A binder for this site has to cover greasy side chains, where a helix meets strands, while accommodating the charged residues around them. The target is a DUF2922 domain-containing protein from Selenomonadaceae, and the binder is a nanobody. All structures here are modeled, and every effect on binding is a prediction untested in the lab.

Target sequence: MKSTLVMEFKTEGGKNTTISITSPRADLTAAEVNAVANEIVTKKAFVINTGAVVSLENAFIRTVEETALP

Starting nanobody: QVQLQESGGGLVQPGGSLRLSCAASGFTPSNYYMSWVRQAPGEGREWVSYIHWTLGATYYADSVKGRFTIARDNVKNTLYLLMDSLKSDDTAVYYCARGPLLAFFSGNPDALDVWGQGTQVTVSS

The predicted pose of the binder on its target:
């Protein structure tokens, strides 16, 4: 089973960007994601070509299961 | 120059206790999360504990939960691992490591970008 944390941010330039973390911690909570995302926004810790991220618009875990063929 | 330096390892009997320290220099820990990772001979690296430096949130591997405590000192820029009820399975080199804020979400030690040299912990009777 493969899991990805997907976070959708708005940037200073108004464009959205997606930050994806593969193999996130199994015990990750929404509260933790929001708290860290707010820290990233406050400190301008993540900057792309359209500016620093300014708000977290959505966050979710995407899970994919792969079954080996016999 | 960004550096992490561990200390406090040693030889201890089963059931004993140790306190590891990791001095951080050349960066502000509050912009990062901090981690202890261990590696036993012939094994892969195991993430032992994490702390989000600013939030103070802590996380522990099931193998050490209830026995180890991670802590930080903002004044000294120092990370600690308080290890109690040590078992032979805890024998390993213990590394202090730093990750960017996004790595806080990762379950993979390869997300950590700065590592110390390690300190040996040996639990033997």
């Amino acid at each position: 089973m493969k899991s990805t944390l997907v976070m959708e941010f708005k940037t200073e330039g108004g464009k959205n960007t997606t930050i994806s973390i593969t193999s996130p911690r199994a015990d990750l909570t929404a509260a933790e994601v929001n708290a860290v995302a707010n820290e990233i926004v406050t400190k301008k810790a993540f900057v792309i070509n359209t500016g620093a991220v300014v708000s977290l618009e959505n966050a979710f875990i995407r899970t994919v299961e792969e079954t080996a063929l016999p | 120059q960004v550096q992490l330096q561990e200390s406090g390892g040693g030889l201890v009997q089963p059931g004993g206790s140790l306190r590891l320290s990791c001095a951080a220099s050349g960066f502000t820990p509050s912009n990062y999360y901090m981690s202890w990772v261990r590696q036993a001979p012939g094994e892969g690296r195991e993430w032992v504990s994490y702390i989000h430096w600013t939030l103070g949130a802590t996380y522990y591997a099931d193998s050490v939960k209830g026995r180890f405590t991670i802590a930080r000192d903002n004044v000294k820029n120092t990370l600690y691992l308080l290890m109690d009820s040590l078992k032979s399975d805890d024998t390993a080199v213990y590394y202090c490591a730093r990750g960017p804020l996004l790595a806080f979400f990762s379950g993979n030690p390869d997300a950590l970008d700065v590592w110390g040299q390690g300190t040996q912990v040996t639990v033997s009777s």

At the start, the nanobody's CDR3 loop lies against the hydrophobic patch, CDR2 meets the target's helix and Arg25, and CDR1 reaches target Lys43. Each mutant is compared with the working design, the best so far, and its swaps carry forward only if it outperforms that design.

## L101F

Binder Leu101, in CDR3, rests against Glu39 and Ile40 of the target's helix. What happens when L101F puts an aromatic ring there?

Result: The mutant underperforms in silico. No reliable bound arrangement emerges, perhaps because the broad, rigid ring fits poorly against the helix.

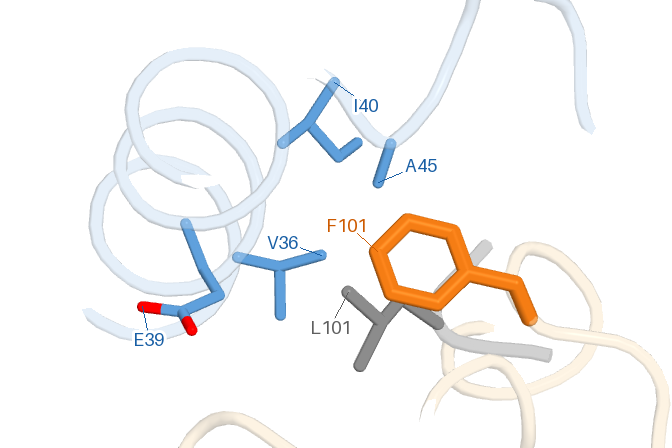
L101F, with the old side chain in gray, the new one in orange and target Val36, Glu39, Ile40 and Ala45 in blue. Here and below, any dashes link polar atoms that lie close in one sampled model; the description keeps to bonds found in a majority of the models.

## Y50E

In CDR2, binder Tyr50 leans on target Arg25. How does Y50E, with its opposing charge, compare?

Result: It is a tie in silico, so Tyr50 stays. Glu50 forms a salt bridge with Arg25, while binder Asn31 loses its hydrogen bond to target Lys43. The gains and losses may cancel.

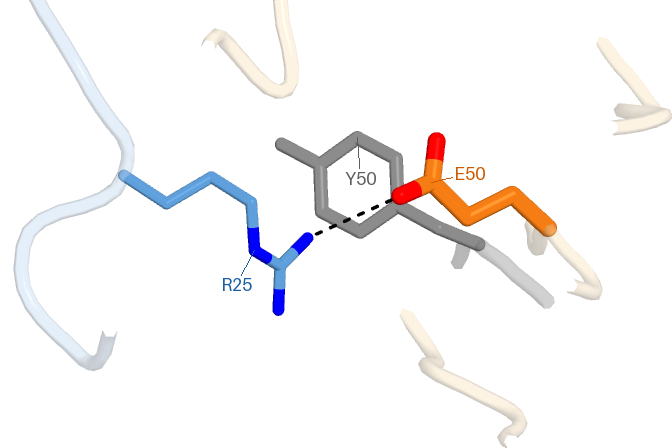
Y50E beside target Arg25.

## G107D

Binder Gly107, in CDR3, makes a backbone-to-backbone hydrogen bond with target Ser23. What does an acidic side chain do in G107D?

Result: G107D outperforms the working design in silico and is kept. Asp107 lies against target Arg25, where complementary charge may help, and binder Phe104 gains contact with target Leu28. This apparently outweighs some lost contact between CDR2 and the helix.

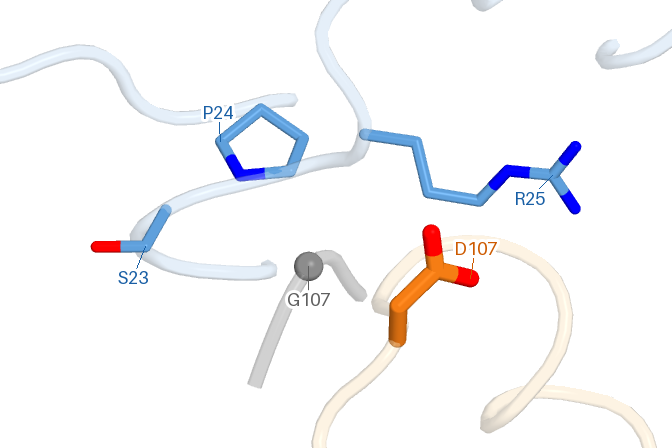
G107D with target Ser23, Pro24 and Arg25.

## H52L/T58P/D107G

Binder His52 hydrogen-bonds to target Glu39, its CDR2 neighbor Thr58 has no lasting target contact, and binder Asp107 touches target Arg25. How does H52L/T58P/D107G fare?

Result: The computed outcome is about level, and none of the swaps is kept. Leu52 meets target Ala35 and Val36, Pro58 stays unengaged, and Gly107 only grazes Arg25. New hydrophobic contact may offset giving up the aspartate.

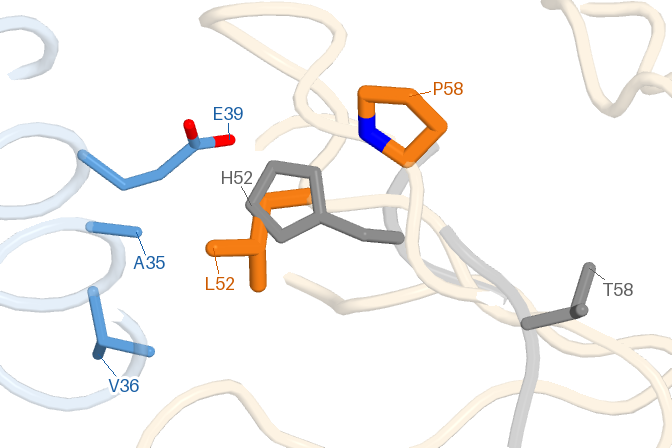
H52L and T58P, shown with target Ala35, Val36 and Glu39.

## F105M

Binder Phe105 fills a pocket lined by target Leu5, Met7, Ile21, Leu28, Val33 and Val36, and its backbone bonds to that of target Arg25. Can methionine take its place in F105M?

Result: This mutant underperforms by a wide margin in silico, with no dependable placement on the target. Methionine is hydrophobic too, but its slim, flexible chain may anchor the loop less well.

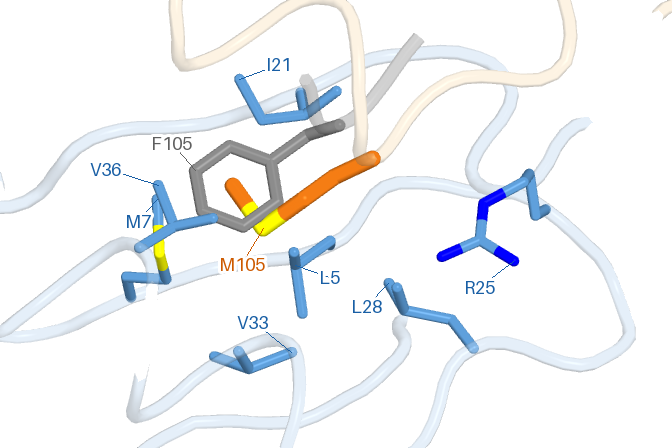
F105M among target Leu5, Met7, Ile21, Leu28, Val33 and Val36.

## Y59K

Binder Tyr59, in CDR2, contacts target Arg25 and Glu32, hydrogen-bonding to the latter. What does a positive charge bring in Y59K?

Result: The swap outperforms in silico and joins the working design. Lys59 still touches Arg25 and forms salt bridges with target Asp27 and Glu32, a likely source of the gain. Binder Tyr33 and Trp47 also pick up contacts with Arg25.

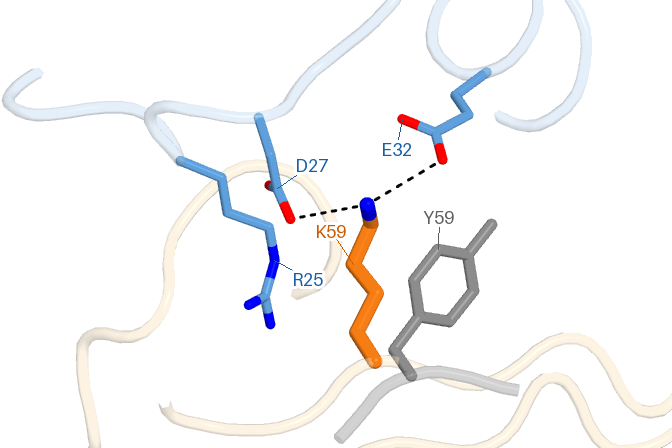
Y59K near target Arg25, Asp27 and Glu32.

## K59G/L101V/L102W

Binder Lys59 holds those salt bridges, while binder Leu101 touches target Glu39 and Ile40, and binder Leu102 touches target Ile19, Ile40 and Phe46. What follows from K59G/L101V/L102W?

Result: The combination underperforms in silico. Trp102 adds target Ile21, but Gly59 has no steady contact and Val101 keeps only Ile40. Losing the salt bridges is a plausible cost, though no swap is isolated.

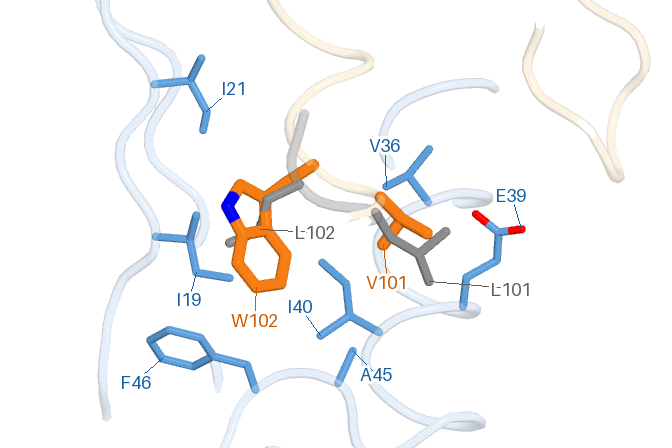
L101V and L102W with target Ile19, Ile21, Glu39, Ile40 and Phe46.

## H52L/F105L/S106R

Binder His52 bonds to target Glu39, binder Phe105 occupies the pocket, and the adjacent Ser106 brushes target Ile21, Thr22, Ser23 and Arg25. Where does H52L/F105L/S106R land?

Result: It outperforms in silico, and all three swaps carry forward. Leu52 lies along target Ala35, Val36 and Glu39, Leu105 preserves the pocket contacts and backbone bond, and Arg106 rests on Ile21. Binder Thr54 gains hydrogen bonds to Glu39, although several contacts with Arg25 disappear. A closer fit along the helix may contribute, but the credit belongs to the set.

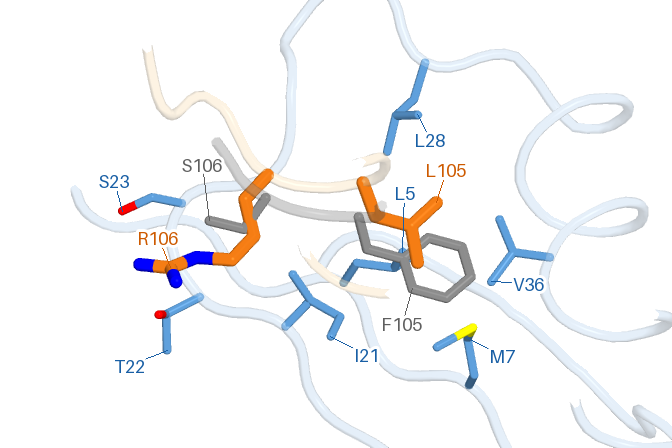
F105L and S106R amid target Leu5, Met7, Ile21, Thr22, Leu28 and Val36.

## K59W

Binder Lys59 now forms a salt bridge only with target Glu32. What if K59W trades that charge for a large ring?

Result: Tryptophan outperforms lysine in silico and is retained. Trp59 lies against target Glu32 and Ala35, suggesting that covering this part of the helix is worth more than the remaining salt bridge.

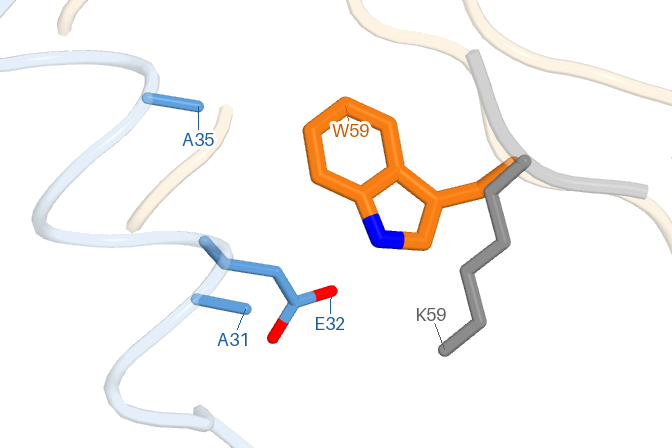
K59W alongside target Ala31, Glu32 and Ala35.

## F104Y

Binder Phe104, in CDR3, sits against target Glu32 and Val36 and has a backbone hydrogen bond with target Arg25. F104Y adds a hydroxyl group. Does it matter?

Result: The mutant underperforms badly in silico. Tyr104 keeps those contacts and adds hydrogen bonds to Arg25 and Glu32, so the contacts do not explain the drop. One possibility is the cost of stripping water from the hydroxyl.

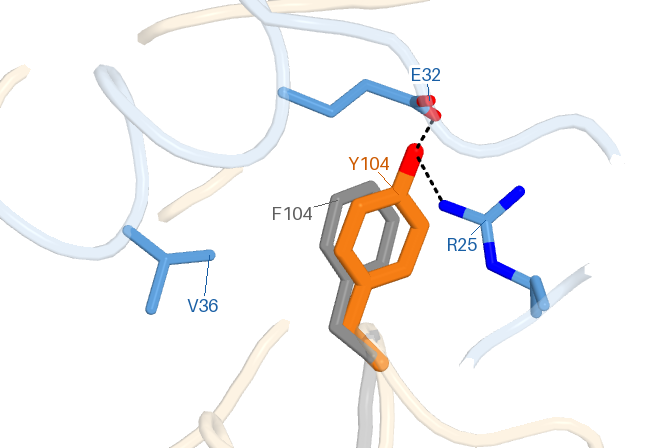
F104Y with target Arg25, Glu32 and Val36.

## T54S/W59Y/R106T

Binder Thr54 hydrogen-bonds to target Glu39 and touches target Thr42 and Lys43. Binder Trp59 covers target Glu32 and Ala35, and binder Arg106 contacts target Ile21 and Thr22. How do the smaller side chains of T54S/W59Y/R106T do?

Result: Together they underperform in silico. Ser54 keeps its hydrogen bonds but loses Thr42, Tyr59 loses Ala35, and Thr106 merely skims the surface. Small losses of packing probably add up.

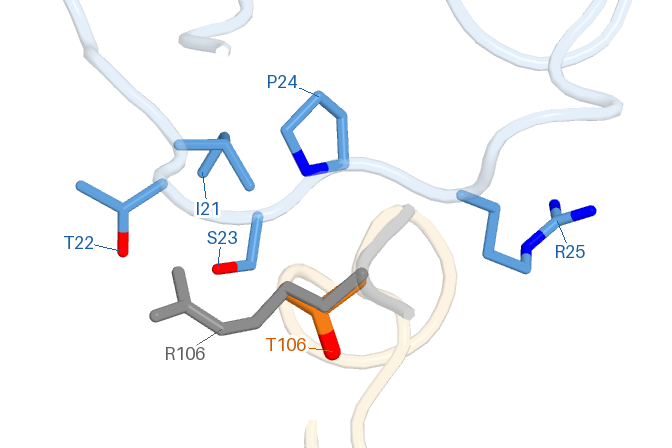
R106T beside target Ile21 through Arg25.

## R106A

Binder Arg106 rests on target Ile21 and hydrogen-bonds to target Thr22. What happens when R106A trims it to a methyl group?

Result: Little changes in silico, and Arg106 stays. Ala106 makes only glancing contact, while binder Leu102 gains target Ile19 and CDR1 adjusts around target Lys43. The arginine side chain appears dispensable.

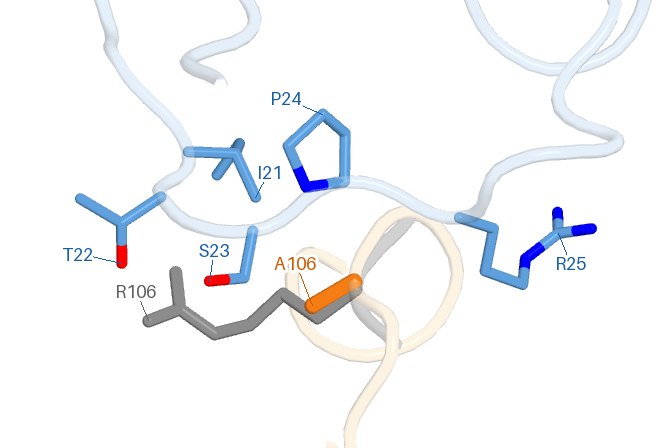
R106A next to target Ile21 through Arg25.

## S30I/T54R/R106H

Binder Ser30, Thr54 and Arg106 hydrogen-bond to target Lys43, Glu39 and Thr22, respectively. What is the effect of S30I/T54R/R106H?

Result: In silico it underperforms severely, and the model cannot settle on a bound position. Isoleucine lacks serine's hydroxyl, and Arg54 could crowd the helix or repel Lys43, but the cause is unresolved.

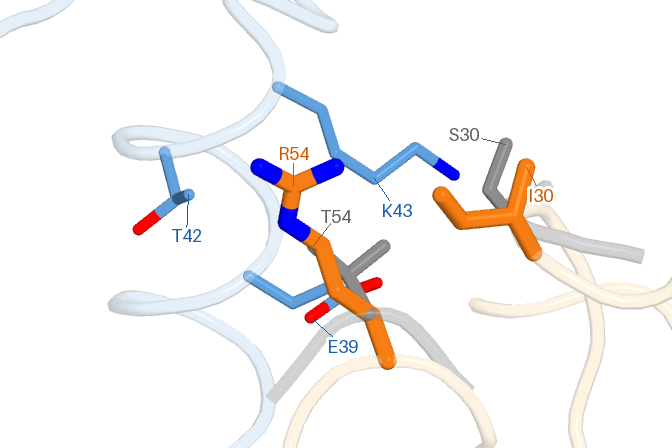
S30I and T54R with target Glu39, Thr42 and Lys43.

## N31G

Binder Asn31, in CDR1, now only grazes target Lys43. Does removing its side chain with N31G make a difference?

Result: The two designs perform about equally in silico, so Asn31 remains. Gly31 has no stable target contact, and there was probably little to lose.

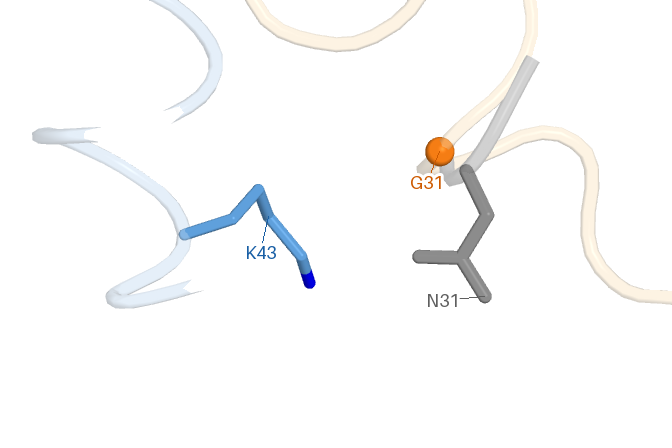
N31G near target Lys43.

## L101A

Binder Leu101 now nestles against target Val36 and Glu39. How does the shorter side chain of L101A compare?

Result: It underperforms heavily in silico and yields no convincing complex. Since phenylalanine also fared worse, this position seems to need leucine's size and shape.

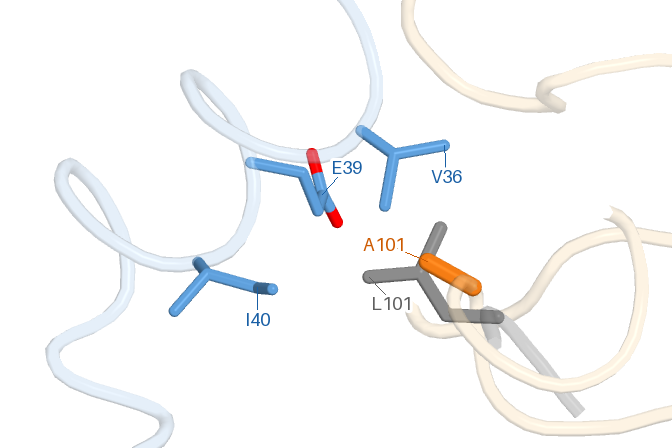
L101A with target Val36, Glu39 and Ile40.

## N31Q/L105W/R106Y

Binder Asn31 brushes target Lys43, binder Leu105 fills the pocket, and binder Arg106 engages target Ile21 and Thr22. What comes of N31Q/L105W/R106Y?

Result: The mutant underperforms sharply in silico. Gln31 has no steady partner, Tyr106 keeps only Ile21, and Trp105 exchanges target Val33 for Ile40. The bulky ring may sit differently in the pocket, a reasonable suspect because binder positions 31 and 106 tolerate other swaps.

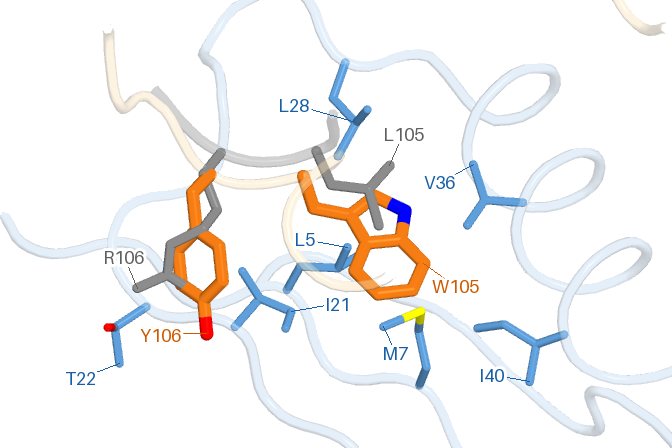
L105W and R106Y among target Leu5, Met7, Ile21, Thr22, Leu28, Val36 and Ile40.

## N31D

Binder Asn31 is just within reach of target Lys43. What does a negative charge do in N31D?

Result: The mutant roughly matches the working design in silico and is not adopted. Asp31 forms a salt bridge with Lys43, but competition from water may leave little net benefit.

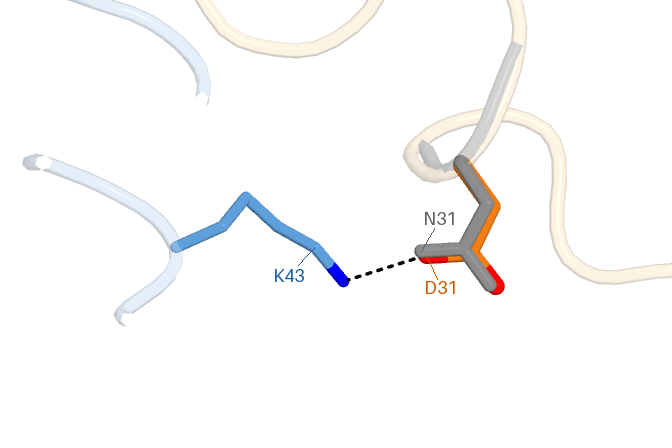
N31D beside target Lys43.

## What this target wants

The best design overall carries H52L/Y59W/F105L/S106R/G107D. It far outperforms the start in silico, with moderate confidence in its predicted interface.

Final nanobody: QVQLQESGGGLVQPGGSLRLSCAASGFTPSNYYMSWVRQAPGEGREWVSYILWTLGATWYADSVKGRFTIARDNVKNTLYLLMDSLKSDDTAVYYCARGPLLAFLRDNPDALDVWGQGTQVTVSS

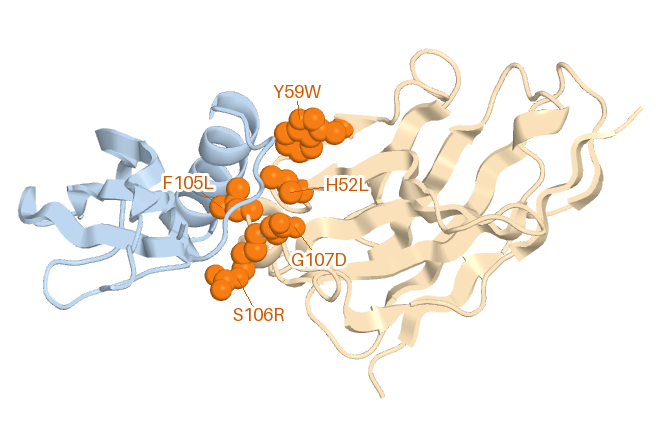
The final complex, with the target in pale blue, the binder in pale orange and side chains that differ from the start as orange spheres.

The predictions favor a closely fitted hydrophobic core in CDR3, with binder Leu101 and Phe104 against the helix and binder Leu105 in the pocket. Phenylalanine also fits that pocket, whereas methionine, and possibly tryptophan, should be avoided. So should alanine or phenylalanine at binder position 101 and tyrosine at 104.

In CDR2, they favor covering the helix with the nonpolar side chains of Leu52 and Trp59, while the small, polar Thr54 hydrogen-bonds to target Glu39. Around the edges, binder Asp107 suits target Arg25, binder Ser30 bonds to target Lys43, and binder positions 31 and 106 allow some freedom. New salt bridges from binder positions 31 and 50 bring no clear predicted gain, so the fit of the nonpolar side chains comes first.